Side-chain replacements in a minibinder against a Naegleria nucleoid-associated protein

A phenylalanine near the C-terminal end of the target stands out in this site, an aromatic ring within a helical stretch rich in leucine and methionine. The target is a nucleoid-associated protein from Naegleria, possibly one domain of it, and the binder is an 83-residue, three-helix miniprotein. All structures and outcomes here come from a structural model and are plausible predictions that no measurement has checked.

Target sequence: MFNPGNLSKYLHLFQTSRMGKIGEKLTALRGHGEAGGLVRVTMTGLGKIEKLELDDKLSGKSLETIEDLVVSACNLAKDDLERQTTEEMMKLRSDPELLALFSQMFKKPGENY

Starting binder: DGEDDFFDRVRNIRTIEEAERIIRQLRNAIRNLRDAIRELENSPNPEEYDKFIAVLKLLVWMLEQALRFVERKLRRFRERERQ

Predicted structure:
């Protein structure tokens, strides 16, 4: 079965196949969120906030309002990213190299007890 | 394809014991993959592994789909035994 202590073995399998390109595609996804027309957030494919844009019109708003808009924009960016990621995963479930890797992971007859 | 495709084995499950065994294997694999992802995310240079982490998360998602399928199949086997 998969063993975390043996990561170099699995890293090799991923680096020499189409898995690197799949990883590139997934990490290149960008989630976008906007709140109130004043706050925009961009999130990377692994969920890291890459960019936060605040409109100058926020200078007249309370801190509570600004905080609420930022939270909303972040959550919307996350929702957008999750939608895009799910769409890509659905396309990839039939990928022959993923299916072969999956089958190789479960080939071992002497499994866990 | 025609060799020992994991998904063909899952589709051809015939017994409660076989379903329970595969569920244990799937749960163990998911746990191990999640542990590996956590180790990579906590490593000194996690950015080196971004693409690998993304692929590992895809594998977890696929295993979770297979697990839900087998759990539904096990429920149906158990219902038939009680009738």
């Amino acid at each position: 079965m998969f063993n975390p202590g043996n990561l170099s073995k699995y890293l090799h399998l991923f680096q020499t196949s189409r898995m690197g390109k799949i990883g590139e595609k997934l990490t290149a996804l960008r989630g976008h969120g906007e709140a109130g027309g004043l706050v925009r957030v961009t999130m990377t494919g692994l969920g890291k906030i890459e960019k936060l844009e605040l409109d100058d019109k926020l200078s007249g708003k309370s801190l509570e309002t600004i905080e609420d808009l930022v939270v909303s924009a972040c959550n919307l960016a996350k929702d957008d990213l999750e939608r895009q990621t799910t769409e890509e995963m659905m396309k990839l479930r039939s990928d022959p190299e993923l299916l072969a890797l999956f089958s190789q992971m479960f080939k071992k007859p002497g499994e866990n007890y | 394809d025609g060799e020992d495709d994991f998904f063909d084995r899952v589709r051809n499950i015939r017994t409660i014991e076989e379903a329970e065994r595969i569920i244990r294997q799937l749960r163990n694999a998911i746990r191990n993959l999640r542990d590996a992802i956590r180790e990579l995310e906590n490593s000194p240079n996690p950015e080196e592994y971004d693409k690998f982490i993304a692929v590992l998360k895809l594998l977890v998602w696929m295993l979770e789909q297979a697990l839900r399928f087998v759990e539904r199949k096990l429920r149906r086997f158990r219902e038939r035994e009680r009738q």

That ring is target Phe102, which meets the binder's first and third helices. Each variant is made from, and compared with, the reference: the best design so far, initially the starting binder.

Variant 1. Binder Phe7, in the first helix, touches target Leu99 and Phe102 and is replaced by Tyr. Predicted binding by this variant surpasses that of the reference. The tyrosine keeps Phe102 but leaves Leu99, and binder Leu40 loses target Leu7. These contacts do not explain the gain. Tyr7 is carried forward.

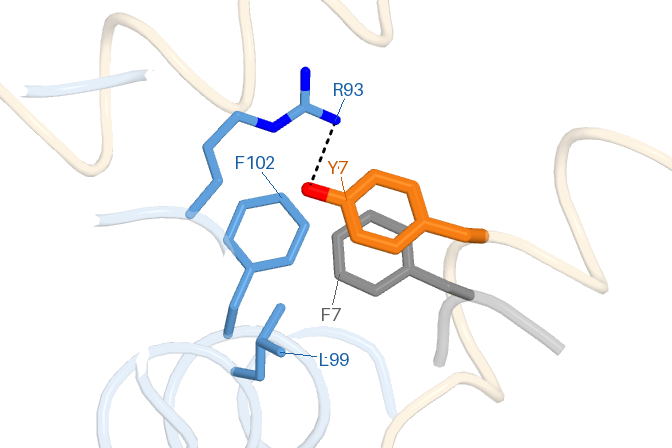
Phe7 to Tyr beside target Arg93, Leu99 and Phe102, with the old side chain gray, the new one orange and target residues blue. Dashes in these pictures mark polar contacts in a single prediction; the text follows the consensus of the predictions, so the two can differ.

Variant 2. Binder Lys51, in the third helix, lies against target Gly23 and Glu24, forming a salt bridge with the latter in the starting model. Lys51 to Leu is expected to lower affinity for the target. Leucine keeps both neighbors and adds target Phe14 and Thr27, but it cannot pair with a carboxylate. The extra nonpolar contact probably fails to repay the lost charge pairing. Lys51 stays.

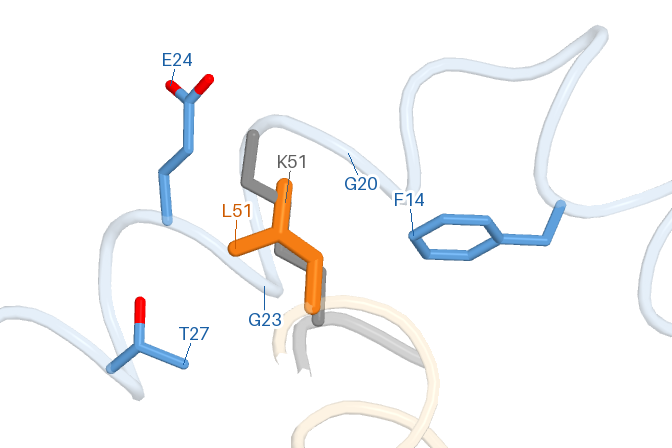
Lys51 to Leu with target Phe14, Gly20, Gly23, Glu24 and Thr27.

Variant 3. Binder Gly2, at the start of the first helix, has no consistent contact with the target. On this prediction, Gly2 to Pro would make binding no different. Proline also stays clear, although binder Tyr7 regains target Leu99. Helix starts generally accommodate proline, which may be why it costs nothing here. The reference is unchanged.

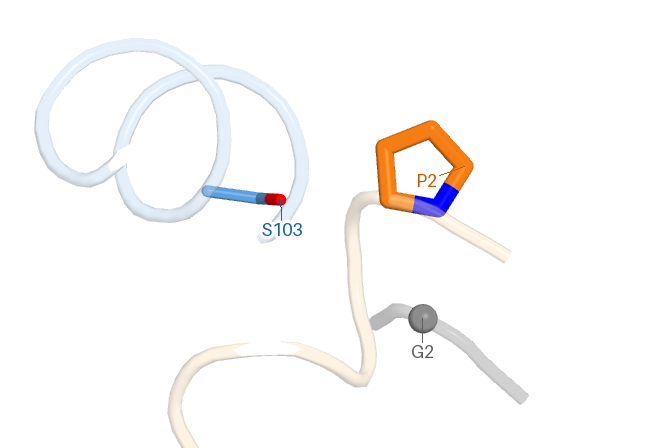
Gly2 to Pro with target Ser103.

Variant 4. Binder Gln25, in the second helix, only grazes target Met1. Gln25 to Lys yields a binder modelled as equivalent to the reference. The lysine brushes target Phe106 instead. Elsewhere, binder Tyr7, Leu33 and Leu59 pick up target Leu99, Tyr10 and Leu101, respectively, while binder Asn32 and Tyr49 lose target Pro4 and Leu11. This looks like reshuffling around a peripheral position, and Lys25 is not kept.

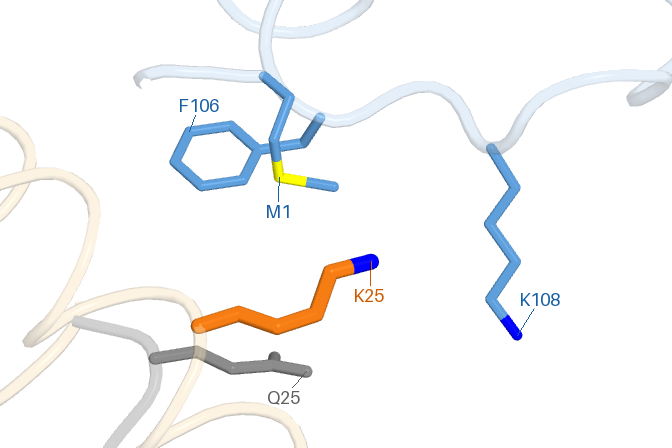
Gln25 to Lys with target Met1, Phe106 and Lys108.

Variant 5. Binder Leu58, midway along the third helix, nestles among target Leu26, Met89, Leu92 and Leu98. Here is what Leu58 to Arg does in the model: it lowers affinity sharply. The variant has no reliable placement on the target, so its contacts cannot be read. A long, charged side chain would probably have to shed its water to enter this hydrophobic pocket, with little in return. Leu58 stays.

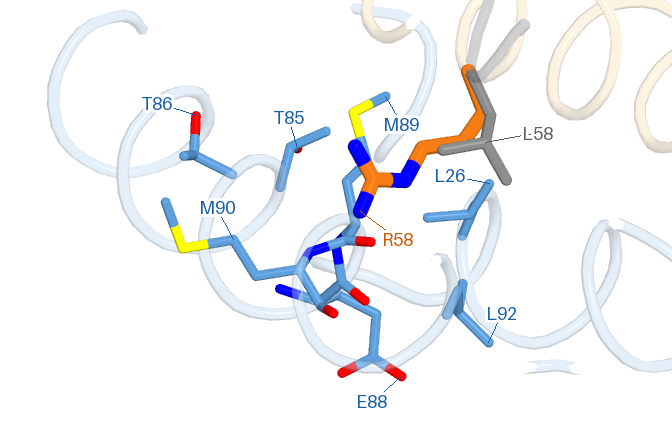
Leu58 to Arg, laid onto the earlier design's pose, with target Leu26, Thr85, Thr86, Glu88, Met89, Met90 and Leu92.

Variant 6. Binder Leu63, in the third helix, rests against target Phe102 and Phe106 and is replaced by Glu. Computed binding by this variant trails that of the reference. Glutamate reaches Phe102 but not Phe106, while binder Leu40 recovers target Leu7. The likely cost is a carboxylate held against an aromatic, nonpolar surface. The replacement is dropped.

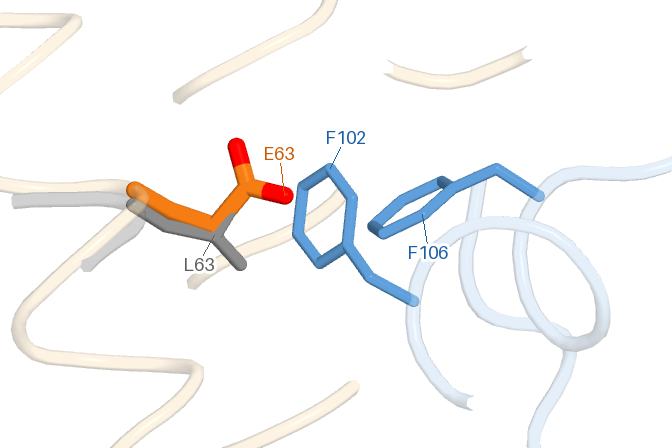
Leu63 to Glu with target Phe102 and Phe106.

Variant 7. Binder Asp50, early in the third helix, touches Leu46 in a target loop. Asp50 to Trp is expected to lower affinity for the target by a wide margin. The model cannot settle on a bound arrangement. A leucine neighbor might seem to invite a hydrophobic partner, but the indole may be too bulky, or the aspartate's charge may matter. Asp50 stays.

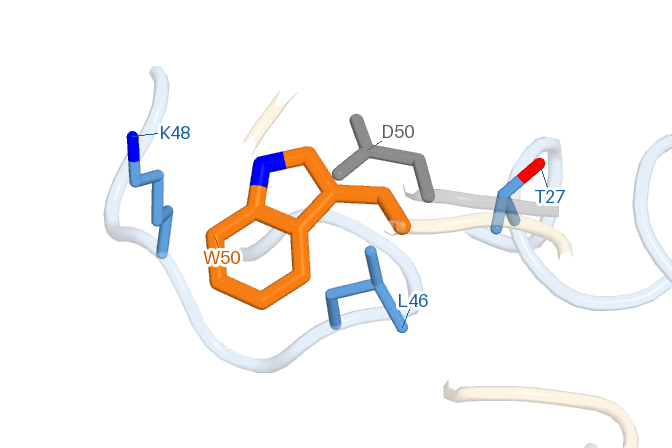
Asp50 to Trp with target Thr27, Leu46 and Lys48.

Variant 8. Two replacements come together in the third helix: Asp50 to Asn and Ala54 to Arg. The aspartate touches target Leu46, and the alanine touches target Leu26. On this prediction, the pair would make binding much weaker. No trustworthy complex emerges. Arginine could crowd a space that suits a methyl group, and asparagine removes a negative charge, but the two effects cannot be separated. Neither is kept.

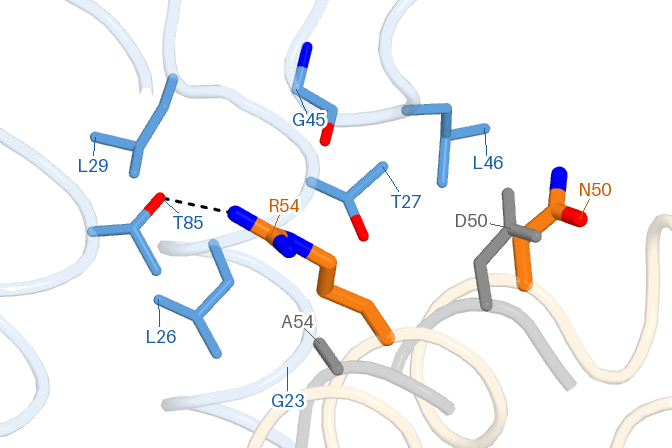
Asp50 to Asn and Ala54 to Arg with target Gly23, Leu26, Thr27, Leu29, Gly45, Leu46 and Thr85.

Variant 9. This variant combines Ile22 to Met, in the second helix, with Phe52 to Glu, in the third. Binder Ile22 makes no lasting target contact, whereas Phe52 sits among target Leu7, Tyr10, Leu11 and Phe14. The pair yields a predicted tighter binder of the target. Met22 remains off the interface, and Glu52 retains only Phe14. Binder Arg9 gains a hydrogen bond to the backbone of target Phe106, Leu40 reaches target Leu7, Leu33 trades target Phe2 for Tyr10, and Tyr49 loses target Leu11. Removing the ring may let the target's N-terminal region settle differently against the second helix, but neither replacement can be credited alone. Both are carried forward.

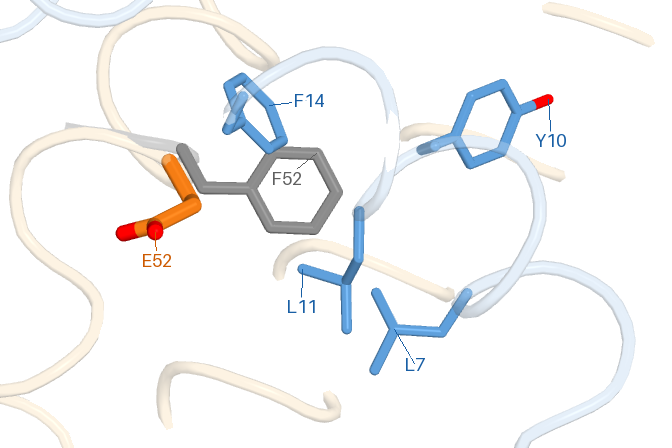
Phe52 to Glu with target Leu7, Tyr10, Leu11 and Phe14.

Variant 10. Binder Ile53, in the third helix, leans on target Leu46. Here is what Ile53 to Val is predicted to do: it keeps affinity about the same. Valine still reaches Leu46, so the shorter branched side chain appears sufficient. The reference keeps Ile53.

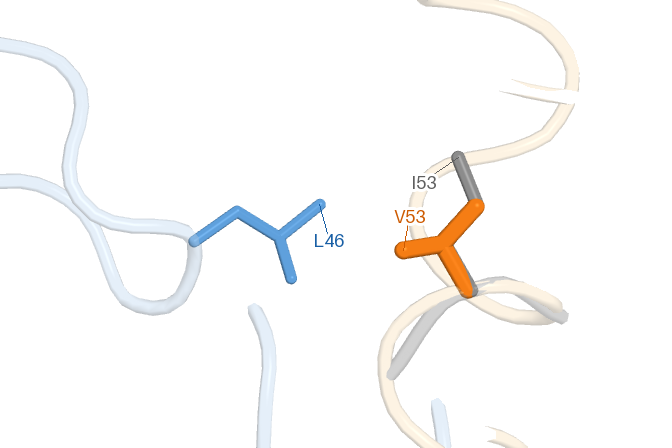
Ile53 to Val with target Leu46.

Variant 11. Binder Asn32, in the second helix, has glancing contact with target Tyr10 and is replaced by Gln. Modelled binding by this variant resembles that of the reference. The longer amide skims target Phe2, which binder Glu39 now touches too. Exchanging similar polar groups at the rim probably changes little, and the replacement is not kept.

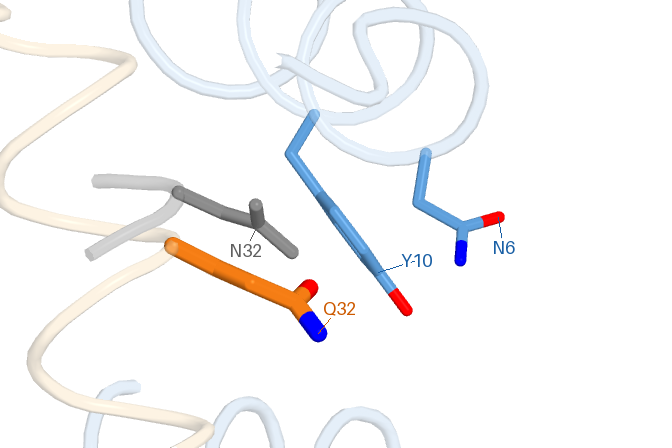
Asn32 to Gln with target Asn6 and Tyr10.

Variant 12. Binder Tyr7, in the first helix, touches target Leu99 in the current reference. Tyr7 to His is expected to leave affinity for the target intact. Histidine holds no persistent target contact, suggesting that the Leu99 contact contributes little by this stage. Tyr7 stays.

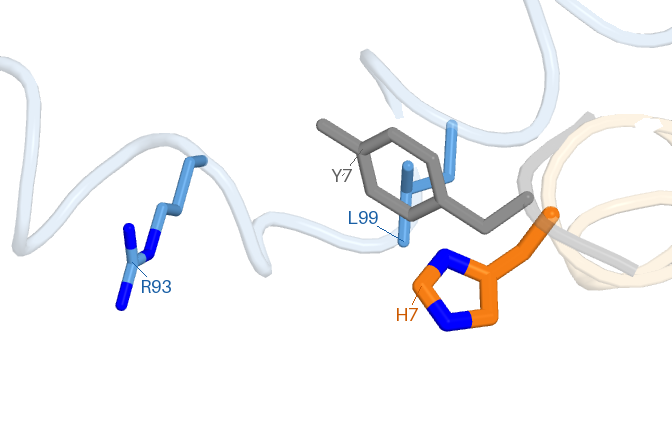
Tyr7 to His with target Arg93 and Leu99.

Variant 13. Binder Asp5, in the first helix, just reaches target Ser103. On this prediction, Asp5 to Ser would make no appreciable difference to binding. Serine makes the same marginal contact, so the negative charge seems dispensable at this edge. The reference is unchanged.

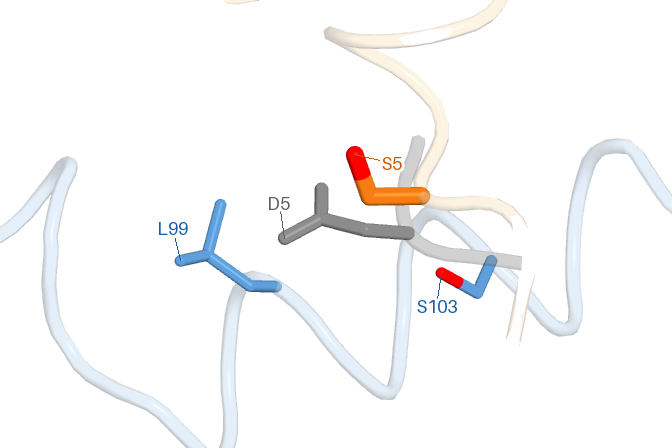
Asp5 to Ser with target Leu99 and Ser103.

Variant 14. Ile53 to Ala and Leu63 to Phe are made together in the third helix. The isoleucine touches target Leu46, and the leucine touches target Phe102 and Phe106. The pair yields a looser binder in the model. Ala53 no longer reaches Leu46, while Phe63 keeps both rings and adds target Met105. Binder Ala36 gains target Asn6 and Tyr10, and Glu39 hydrogen-bonds to the backbone of target Leu7. The lost Leu46 contact, crowding by the new ring, or both could outweigh these additions. Neither replacement is kept.

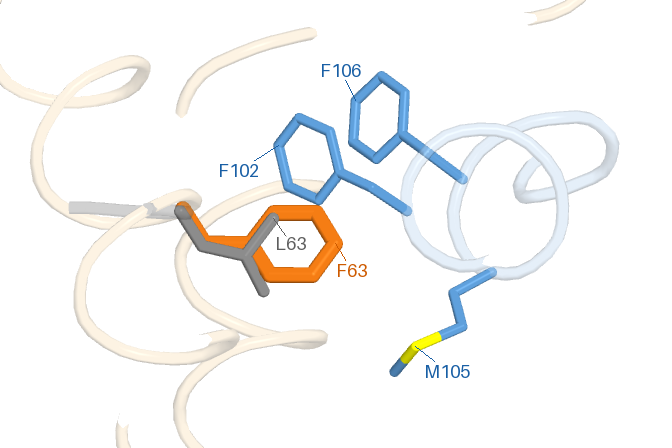
Leu63 to Phe with target Phe102, Met105 and Phe106.

Variant 15. Binder Phe6, in the first helix, lies against target Phe102 and Phe106 and shares a backbone hydrogen bond with target Ser103. Here is what Phe6 to Trp is computed to do: it lowers affinity. Tryptophan retains only Phe102. Binder Leu59 gains target Met105, but Ile53 loses target Leu46. The larger ring system probably fits this aromatic cluster less well, and Phe6 stays.

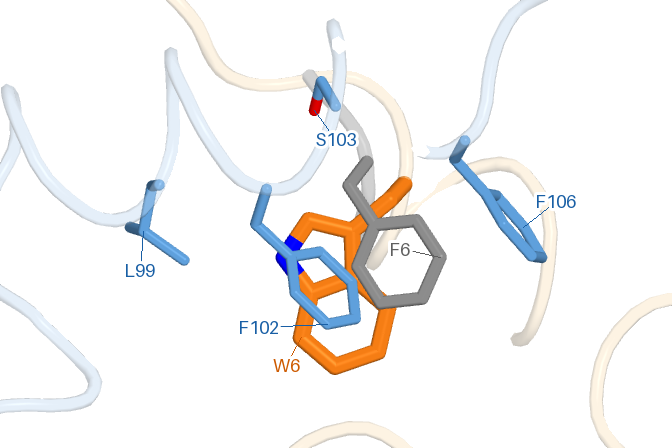
Phe6 to Trp with target Leu99, Phe102, Ser103 and Phe106.

Variant 16. Binder Glu39, in the second helix, lightly brushes target Leu7 and is replaced by Ala. Predicted binding by this variant is close to that of the reference. Alanine sits against target Phe2 instead. Neither the glutamate's length nor its charge appears necessary, but with no gain the reference keeps Glu39.

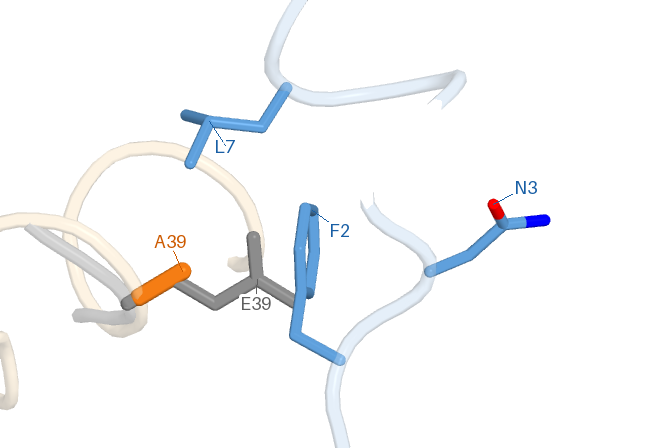
Glu39 to Ala with target Phe2, Asn3 and Leu7.

Variant 17. Binder Tyr49, near the start of the third helix, has no regular target contact in the current reference. Tyr49 to Ile is expected to lower affinity for the target. Isoleucine makes none either, yet binder Leu33 loses target Tyr10 and Ile53 loses target Leu46. The effect is probably indirect, perhaps because the tyrosine helps hold the binder's helices in position. Tyr49 stays.

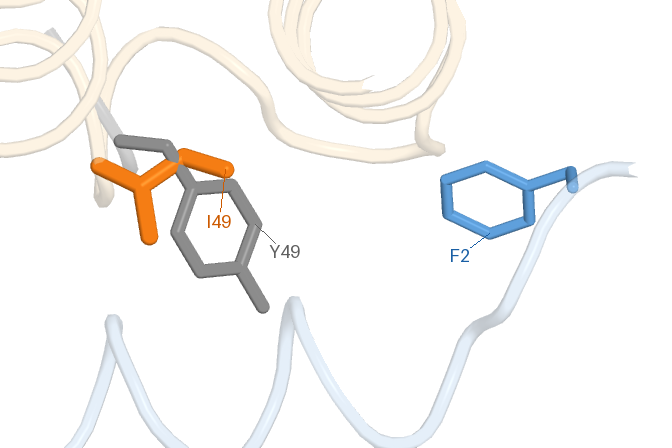
Tyr49 to Ile with target Phe2.

Variant 18. Binder Leu63, in the third helix, still contacts target Phe102 and Phe106. On this prediction, Leu63 to Ala would make binding stronger. Alanine touches only Phe102, while binder Ala36 gains target Tyr10 and Trp61 gains target Arg93. A small, helix-favoring side chain may let the surfaces seat more closely. Glutamate here also gave up Phe106 but fared worse, which points to its charge or size as the problem. Ala63 is carried forward.

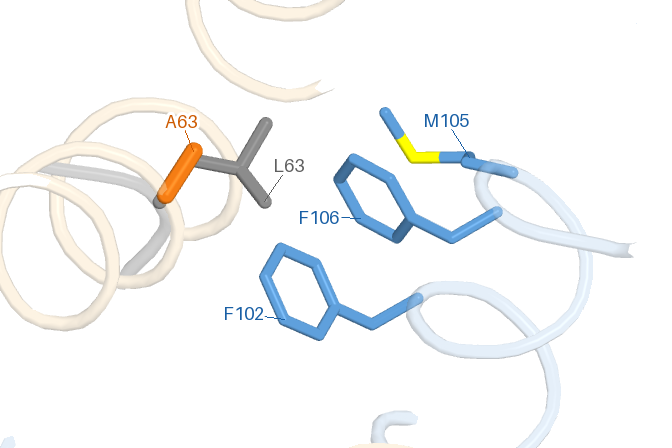
Leu63 to Ala with target Phe102, Met105 and Phe106.

Variant 19. Binder Trp61, in the third helix, spreads across target Met89, Met90 and Arg93. Trp61 to His yields a binder predicted to be much looser. Histidine keeps Met89 and forms hydrogen bonds with target Glu82 and Thr86. Binder Met62 trades target Arg93 for Met89, and Leu58 loses target Leu92. The new polar contacts apparently cannot replace the indole's broad cover of the methionines and arginine. Trp61 stays.

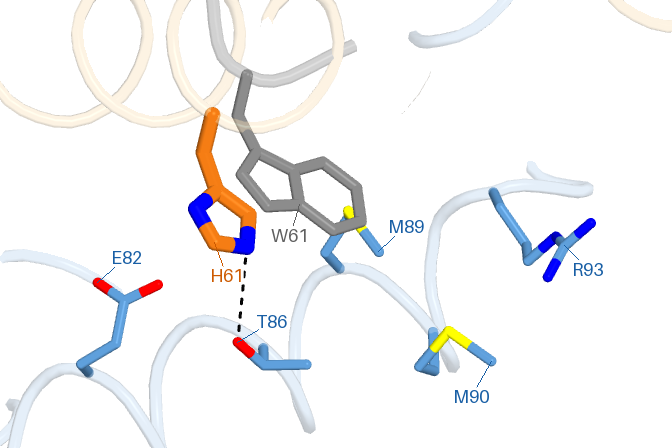
Trp61 to His with target Glu82, Thr86, Met89, Met90 and Arg93.

The best design overall is variant 18, which carries Phe7 to Tyr, Ile22 to Met, Phe52 to Glu and Leu63 to Ala. It is predicted to bind far better than the starting binder, and its interface is modelled with confidence.

Final binder: DGEDDFYDRVRNIRTIEEAERMIRQLRNAIRNLRDAIRELENSPNPEEYDKEIAVLKLLVWMAEQALRFVERKLRRFRERERQ

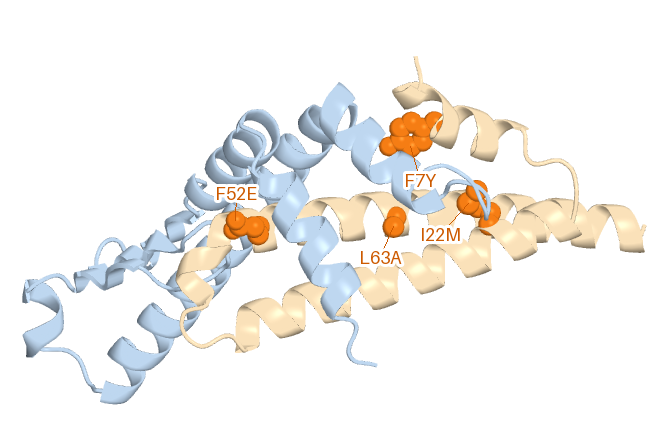
The whole final complex, with the target pale blue, the binder pale orange and side chains that differ from the start as orange spheres.

The predictions favor an interface built around the binder's third helix. Position 58 needs a nonpolar side chain such as leucine for the pocket of target Leu26, Met89, Leu92 and Leu98, and position 61 a broad ring such as tryptophan over target Met89, Met90 and Arg93. Binder Val55, Leu56, Leu59 and Met62 extend this hydrophobic face, though they were not varied. Around target Phe102 and Phe106, fit appears to count for more than bulk, with phenylalanine favored at binder position 6 and alanine at 63.

At the helix's other end, the predictions favor Lys51 opposite target Glu24, isoleucine or valine at 53 against target Leu46, and retention of Tyr49, Asp50 and Ala54, although the last was varied only in a pair. Glu52 is supported only together with Met22. Tyrosine and histidine serve similarly at binder position 7, and positions 2, 5, 25, 32 and 39 tolerate the replacements tried. The changes to avoid are charge at 58 or 63, tryptophan at 6 or 50, a smaller polar ring at 61, and giving up the salt bridge at 51 for extra nonpolar contact.